# A nanobody on the helical face of a YerC/YecD protein

The surface covered by the binder was a set of helices and connecting loops on a TrpR-like protein, YerC/YecD, from Eubacteriales, whose sequence here may represent a single domain. The binder was a 125-residue nanobody. All structures and changes in binding were computational predictions, and none was checked by experiment.

Target sequence: MTKQPDERKALLFSAVLSLKTPEECENFFCDLCTKTELREMTKRLWAAKLILEGKKYSEIVEETGLSTATITRVNGSLRDGSEGYMTVLSRILKNTEEGK

Starting nanobody: QVQLQESGGGTVQPGGSLKLSCSAAPEYADRILYMGWFRQAPGQEREFVAGITSKRGSTYYADSVKGRFTISRDNAMNAVYLQMNSVKAEDTAVYYCAAIMRDPDDDSGNVRVYWGQGTQVTVSS

This is the structural model for those sequences.
């Protein structure tokens, strides 16, 4: 019998949780994903960060090249999704240098 | 403008306890998606301390504080608390509250991060 879908997700998540360095992350995701798939994932995560920082959609389009429809979908995931973006990004956010 | 009210900072001896509070005005409670704490010591980058989500109530901790600090929230999710136990000298920092919420001033309902002004915690013998 084939493995259940939940078991395949568990394997993927265990693999991700085992990564220790940026080099390991790059090697694993480059093996797992096409260049296009990885690029789109990095763009979506970057857009989520910019939304949380209060950037306008026009600025996010300029930085990422994503459509406004995609940016709207990312914002929807931040607002109403599974808390994945919120959880991860809240851990790695940095203060602005402004100090105001 | 959204403002977060932090309180509870002060001086505490090593091994002691301190409780920080952070609140937003009650009218923002249903907009809040996440609240958490960061800290920054002089000359250091800000680091994540602890966070809690509104929808699931999931809690997250930096490795450096696991087992010593506990984050909790009120039922309305407009306030969070950080119970700091067994404090160490390295816990000395300005502690900043952060909230992720739907922007009350934006008709589109965009989500963004709001920061408190910070409260000093000093661990000294």
């Amino acid at each position: 019998m084939t493995k259940q879908p939940d078991e395949r997700k568990a394997l993927l998540f265990s693999a991700v949780l085992s990564l220790k360095t940026p080099e390991e992350c790059e090697n694993f995701f480059c093996d797992l994903c096409t260049k296009t798939e990885l690029r789109e994932m990095t763009k979506r995560l970057w857009a989520a960060k910019l939304i949380l920082e209060g950037k306008k959609y026009s600025e996010i389009v300029e930085e990422t090249g994503l459509s406004t429809a995609t940016i709207t979908r990312v914002n929807g995931s931040l607002r109403d999704g599974s808390e994945g973006y919120m959880t991860v990004l809240s851990r790695i956010l940095k203060n602005t240098e402004e100090g105001k | 403008q959204v403002q977060l009210q932090e309180s509870g900072g002060g001086t505490v001896q090593p091994g002691g306890s301190l409780k920080l509070s952070c609140s937003a005005a009650p009218e923002y409670a249903d907009r809040i998606l996440y609240m958490g704490w960061f800290r920054q010591a002089p000359g250091q980058e800000r680091e994540f301390v602890a966070g809690i989500t509104s929808k699931r109530g999931s809690t997250y901790y930096a490795d450096s504080v696991k087992g010593r600090f506990t984050i909790s929230r009120d039922n309305a999710m407009n306030a969070v608390y950080l119970q700091m136990n067994s404090v160490k000298a390295e816990d000395t920092a300005v502690y900043y509250c952060a909230a992720i919420m739907r922007d009350p001033d934006d008709d589109s309902g965009n989500v963004r991060v709001y920061w408190g002004q910070g409260t000093q915690v000093t661990v000294s013998s």

Residues are numbered sequentially along each chain, without an antibody numbering scheme. At the start, the binder's CDR3 loop lay against target Leu52 and the stretch from Asn75 to Arg79. CDR1, CDR2 and the framework covered mainly target Glu83 to Lys94. Each candidate was built on the current lead and compared with it.

## CDR3 along target Ile51 to Arg79

The first candidate carried leucine in place of Asn110 and isoleucine in place of Val113, both in CDR3. The predicted gain was large, and it became the lead. Asn110 had hydrogen-bonded to target Asn75, whereas leucine packed against target Ile51, Tyr57 and Asn75. Ile113 kept valine's packing and backbone pairing with target Leu52. Binder Arg112 also gained hydrogen bonds to the backbone of target Ile51 and Lys55. Better burial of a partly nonpolar patch may have helped, although neither swap was tested alone.

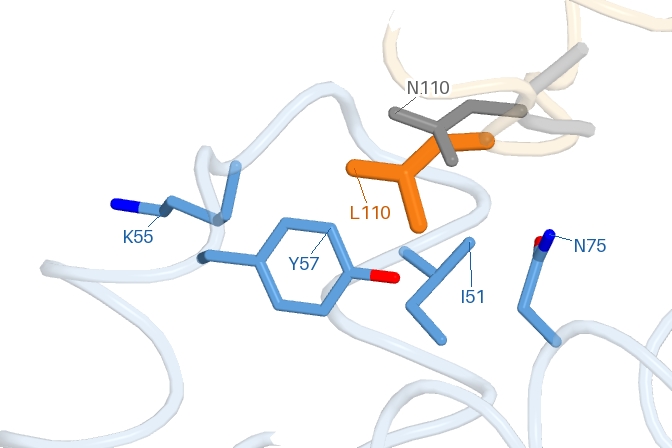
Leucine in place of Asn110 beside target Ile51, Lys55, Tyr57 and Asn75, with the old side chain gray, the new one orange and target residues blue. Each close-up shows one of several predicted models, with close polar atoms joined by dashes; the discussion ignores those that don't recur across predictions.

With lysine in place of Ser108 and tyrosine in place of Leu110, again in CDR3, predicted affinity was much lower. Ser108 had rested on target Tyr57, but lysine only grazed target Arg79. Tyrosine lost leucine's contact with target Ile51, and both Arg112 bonds to the target backbone disappeared. The bulkier pair may have displaced the loop.

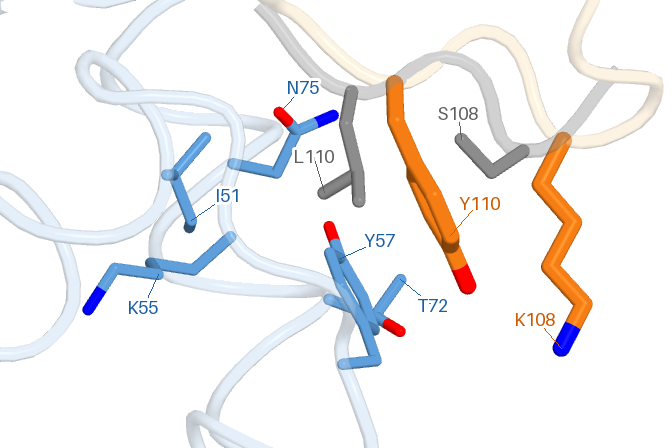
Tyrosine in place of Leu110 and lysine in place of Ser108, with target Ile51, Tyr57 and Asn75.

Proline in place of Arg102 in CDR3 came out ahead in the prediction and was carried forward. Both residues packed against target Arg79, and binder Phe48 lost its contact with target Ser90, so the contacts did not explain the gain. Proline may have stiffened the loop or relieved repulsion between two arginines.

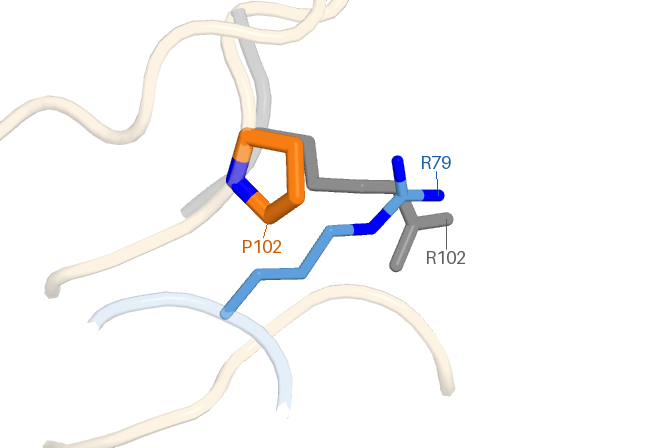
Proline in place of Arg102, beside target Arg79.

Further along the loop, proline in place of Val111 gave a large predicted loss. Packing against target Leu78 and Arg79 survived, and a contact with target Ile51 appeared, but valine's backbone hydrogen bonds to target Leu52 and Asn75 were gone. Binder Gly109 and Arg112 lost their hydrogen bonds too. Proline has no amide hydrogen and restricts the backbone, which probably disrupted this network.

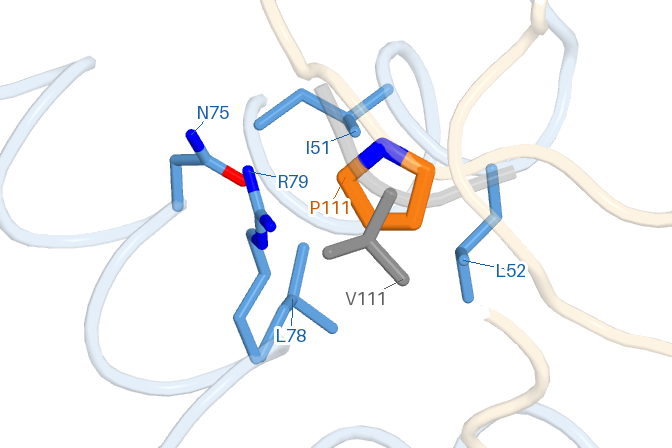
Proline in place of Val111, with target Ile51, Leu52, Asn75, Leu78 and Arg79.

## CDR1 and CDR2 around target Glu83 and Met86

Asparagine in place of Tyr34 in CDR1 was expected to reduce affinity sharply. Tyrosine had packed against target Met86 and Ser90 and hydrogen-bonded to the latter; asparagine reached only Met86. Binder Ile100 also lost touch with target Leu52. A small polar amide was probably a poor cover for the hydrophobic methionine.

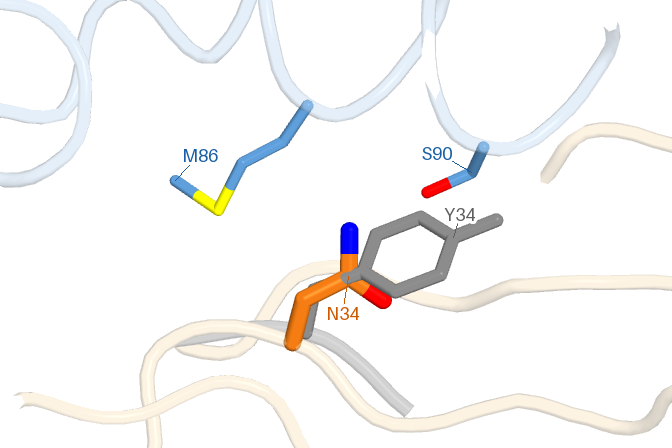
Asparagine in place of Tyr34, with target Met86 and Ser90.

The next candidate combined leucine in place of Tyr34 with three CDR2 swaps: leucine in place of Thr53, lysine in place of Ser54 and phenylalanine in place of Tyr60. The predicted effect was positive, and all four entered the lead. Leu34, like asparagine, touched only target Met86, suggesting that nonpolar character mattered more here than the bond to Ser90. Leu53 gave up threonine's hydrogen bond to target Glu83 but packed against both Glu83 and Met86. Phe60 added target Ser90 to its contacts with Thr87 and Arg91, while Lys54, like serine, hardly met the target. No one swap could be credited.

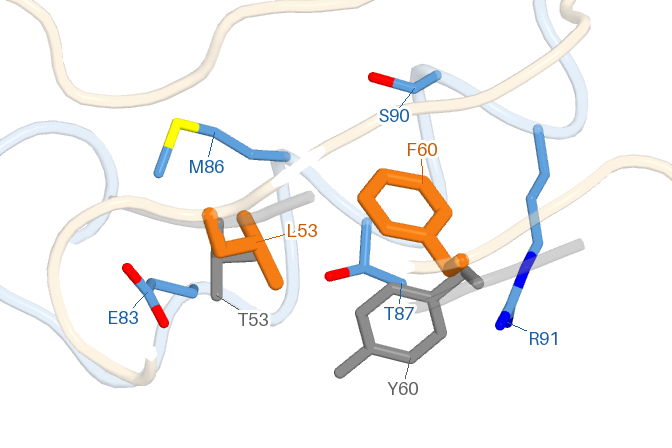
Phenylalanine in place of Tyr60 and leucine in place of Thr53, with target Glu83, Met86, Thr87, Ser90 and Arg91.

Valine in place of Leu33 (CDR1), isoleucine in place of Leu53, tyrosine in place of Phe60 and proline in place of Ile113 together came out far behind in the prediction. The shorter Val33 kept target Arg79 but lost Met86, while Ile53 retained leucine's partners. Tyr60 hydrogen-bonded to target Glu83 and Thr87 but left Ser90 and Arg91. Pro113 lost the backbone pairing with target Leu52. Any of these losses could have contributed.

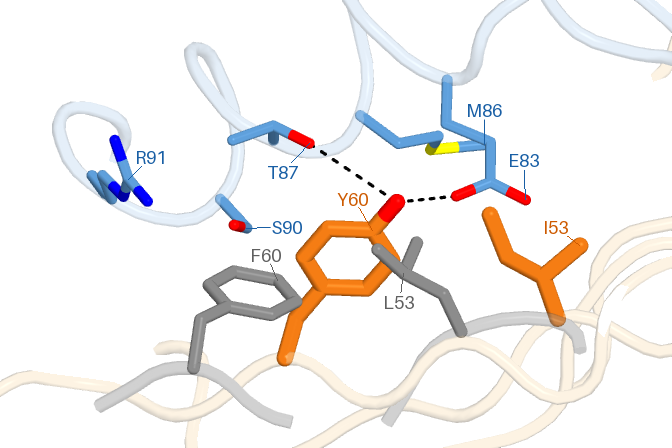
Tyrosine in place of Phe60 and isoleucine in place of Leu53, with target Glu83, Met86, Thr87, Ser90 and Arg91.

For arginine in place of Leu53 alone, the predicted effect was strongly negative. Arginine formed a salt bridge with target Glu83, but neither it nor binder Leu33 now touched target Met86. Binder Lys55 also lost its hydrogen bonds to the backbone of target Asp80 and Gly81. The new charge pair apparently could not repay the lost packing and bonds.

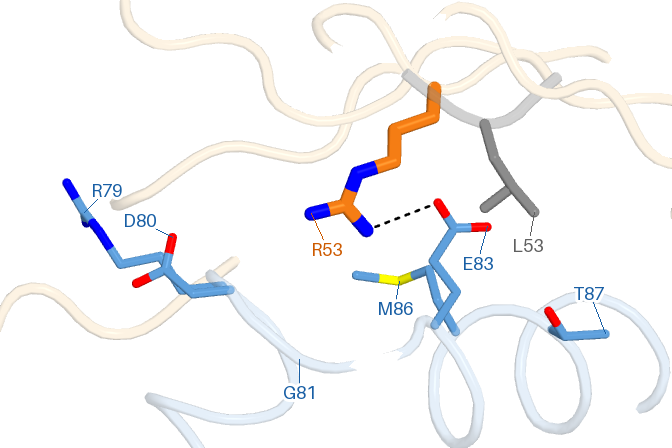
Arginine in place of Leu53, with target Asp80, Gly81, Glu83 and Met86.

## Contacts across the three loops

A candidate with serine in place of Leu33, phenylalanine in place of Lys55 (CDR2), methionine in place of Phe60 and alanine in place of Val111 showed a large predicted loss. No reliable bound arrangement emerged, so its contacts could not be read. The swaps shortened two hydrophobic side chains near target Arg79, removed the ring lying on target Thr87 and eliminated the amine that had bonded to the target's loop.

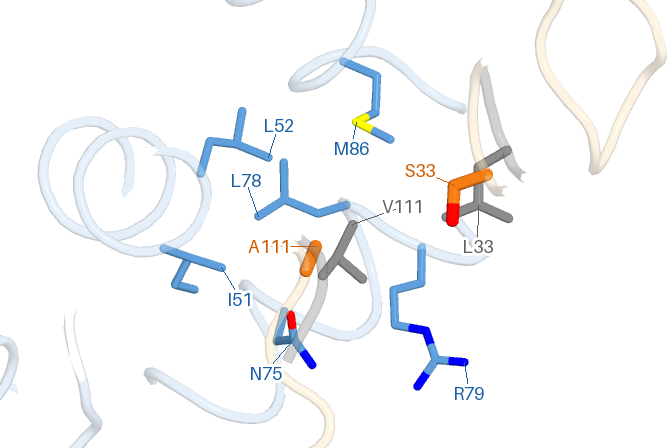
Alanine in place of Val111 and serine in place of Leu33, with target Leu78, Arg79 and Met86.

Alanine in place of Ser108 left predicted affinity essentially unchanged, and the lead was retained. Serine had packed against target Tyr57, while alanine only brushed Tyr57, Asn75 and Arg79. The hydroxyl therefore seemed dispensable.

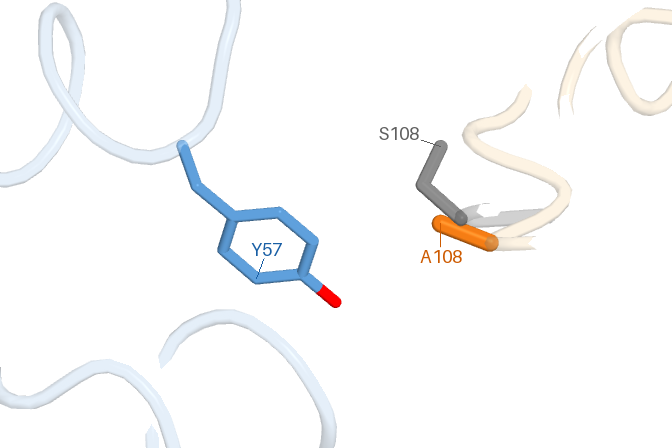
Alanine in place of Ser108, beside target Tyr57.

Isoleucine in place of Ser108 came out level in the prediction and was not adopted either. It met target Tyr57 as serine had, and its added bulk found no further partner, suggesting a peripheral position.

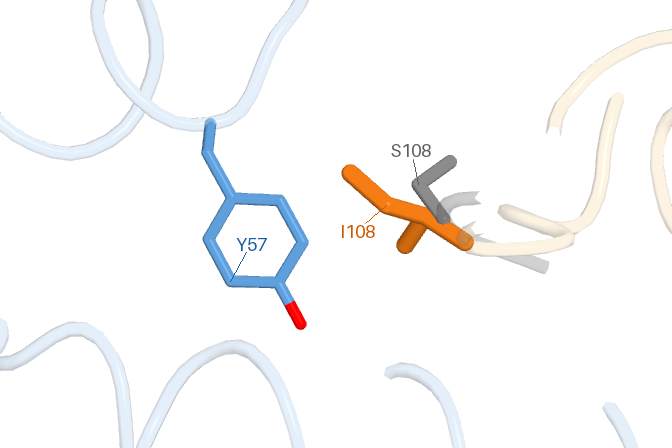
Isoleucine in place of Ser108, beside target Tyr57.

Methionine in place of Phe60, paired with phenylalanine in place of Val111, was expected to reduce affinity greatly. The complex could not be modelled with confidence. An aromatic ring may have crowded valine's site against target Leu78 and Arg79, or the flexible methionine may have covered target Thr87 to Arg91 poorly.

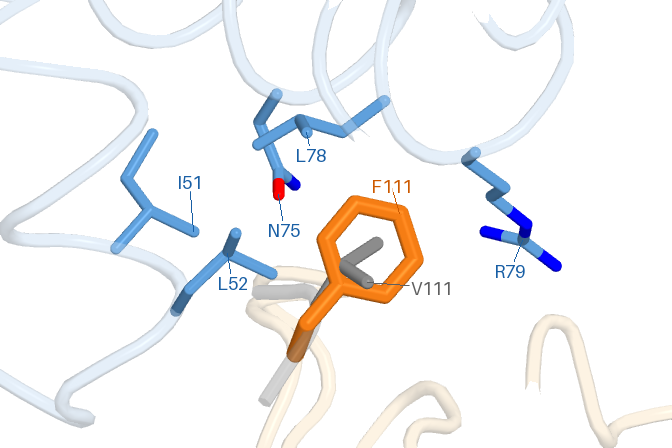
Phenylalanine in place of Val111, with target Asn75, Leu78 and Arg79.

Predicted affinity was far lower with tyrosine in place of Arg112 in CDR3, and again the binder had no dependable placement. Arginine had packed against target Gly54 and bonded to the backbone of target Ile51 and Lys55. Its guanidinium group can donate to several carbonyls at once, which tyrosine presumably could not reproduce.

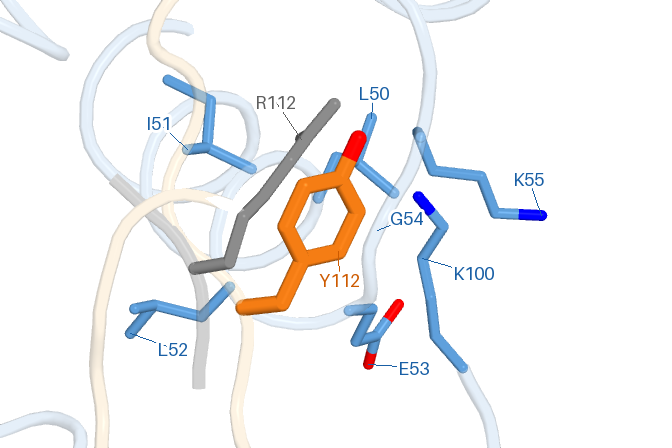
Tyrosine in place of Arg112, with target Ile51, Gly54 and Lys55.

Serine in place of Phe60 had a negative predicted effect. It hydrogen-bonded to target Arg91 but gave up the ring's packing on Thr87, Ser90 and Arg91, and framework Phe38 of the binder lost target Ser90. Broad coverage of this helix appeared more valuable than the polar bond.

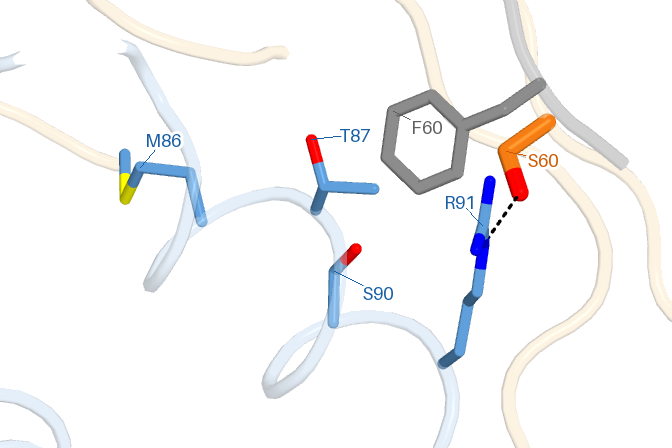
Serine in place of Phe60, with target Thr87, Ser90 and Arg91.

The pairing of phenylalanine in place of Leu110 and histidine in place of Arg112 came out behind in the prediction. Phe110 kept leucine's partners and added target Ile60. His112 still touched target Gly54 but made neither of arginine's hydrogen bonds. That loss was the likelier cause, although the swaps were not separated.

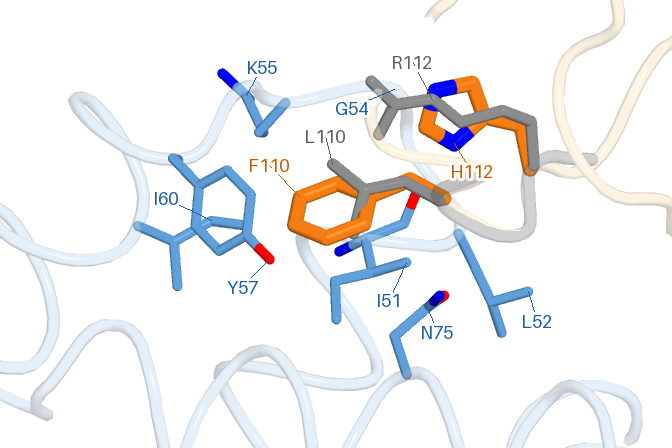
Phenylalanine in place of Leu110 and histidine in place of Arg112, with target Ile51, Gly54, Lys55, Tyr57 and Ile60.

Asparagine in place of Leu34, aspartate in place of Pro102, isoleucine in place of Ser108 and tryptophan in place of Val111 produced a large predicted loss. No trustworthy complex was obtained. Ile108 had been neutral alone, so suspicion fell on the polar group facing target Met86, the loss of proline beside target Arg79 and the bulky indole near target Leu78.

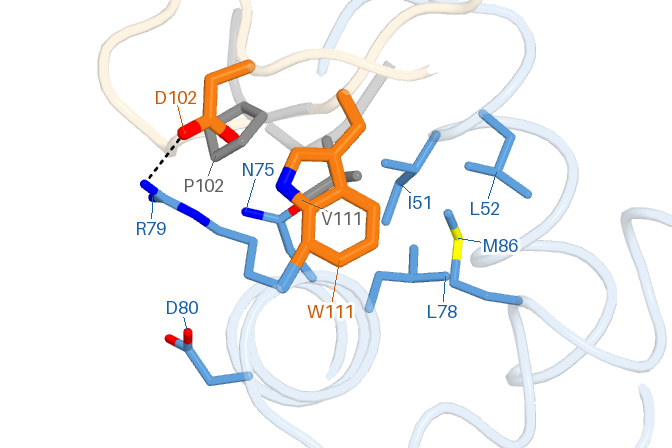
Tryptophan in place of Val111 and aspartate in place of Pro102, with target Leu78, Arg79 and Asp80.

With leucine in place of Arg56 in CDR2, predicted affinity was lower. Leucine preserved the packing and backbone hydrogen bond with target Glu83, but lost the salt bridge to it and the bond to the backbone of target Ser82. This position seemed to benefit from a long, positive side chain.

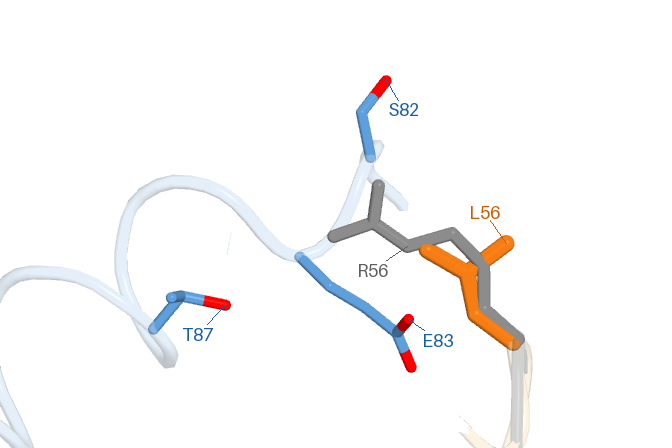
Leucine in place of Arg56, with target Ser82, Glu83 and Thr87.

## The interface as a whole

The best design carried Leu34, Leu53, Lys54, Phe60, Pro102, Leu110 and Ile113. Its interface was modelled with confidence, and it came out far ahead of the starting nanobody in the prediction.

Final nanobody: QVQLQESGGGTVQPGGSLKLSCSAAPEYADRILLMGWFRQAPGQEREFVAGILKKRGSTFYADSVKGRFTISRDNAMNAVYLQMNSVKAEDTAVYYCAAIMPDPDDDSGLVRIYWGQGTQVTVSS

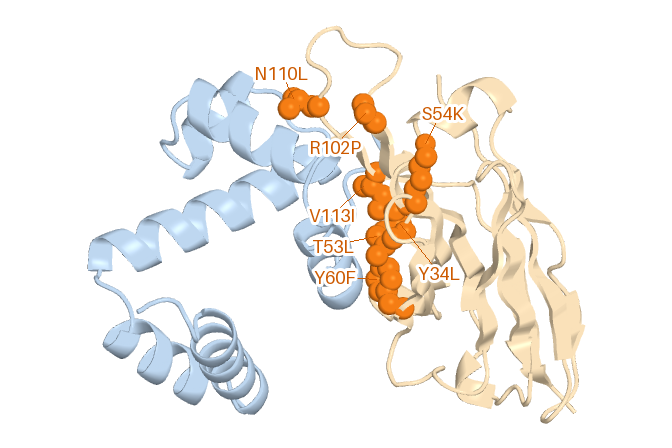
The final complex, with the target pale blue, the binder pale orange and side chains that differ from the start as orange spheres.

In CDR3, the predictions favored leucine at binder position 110 against target Ile51 and Tyr57, valine at 111 against target Leu78 and Arg79, and proline at 102. They also favored arginine at 112 for bonding to the target backbone, and an aliphatic residue at 113 that could pair with target Leu52. Position 108 tolerated serine, alanine or isoleucine.

Elsewhere, they favored leucines at binder positions 33, 34 and 53 around target Met86, and phenylalanine at 60 across target Thr87, Ser90 and Arg91, although several of these preferences rested on combined swaps. Positive side chains at 55 and 56 suited the target loop from Asp80 to Glu83. The predictions argued against proline where the backbone made hydrogen bonds, against replacing Arg112 and, less certainly, against large rings at 111. They also disfavored giving up hydrophobic packing for a new hydrogen bond or salt bridge.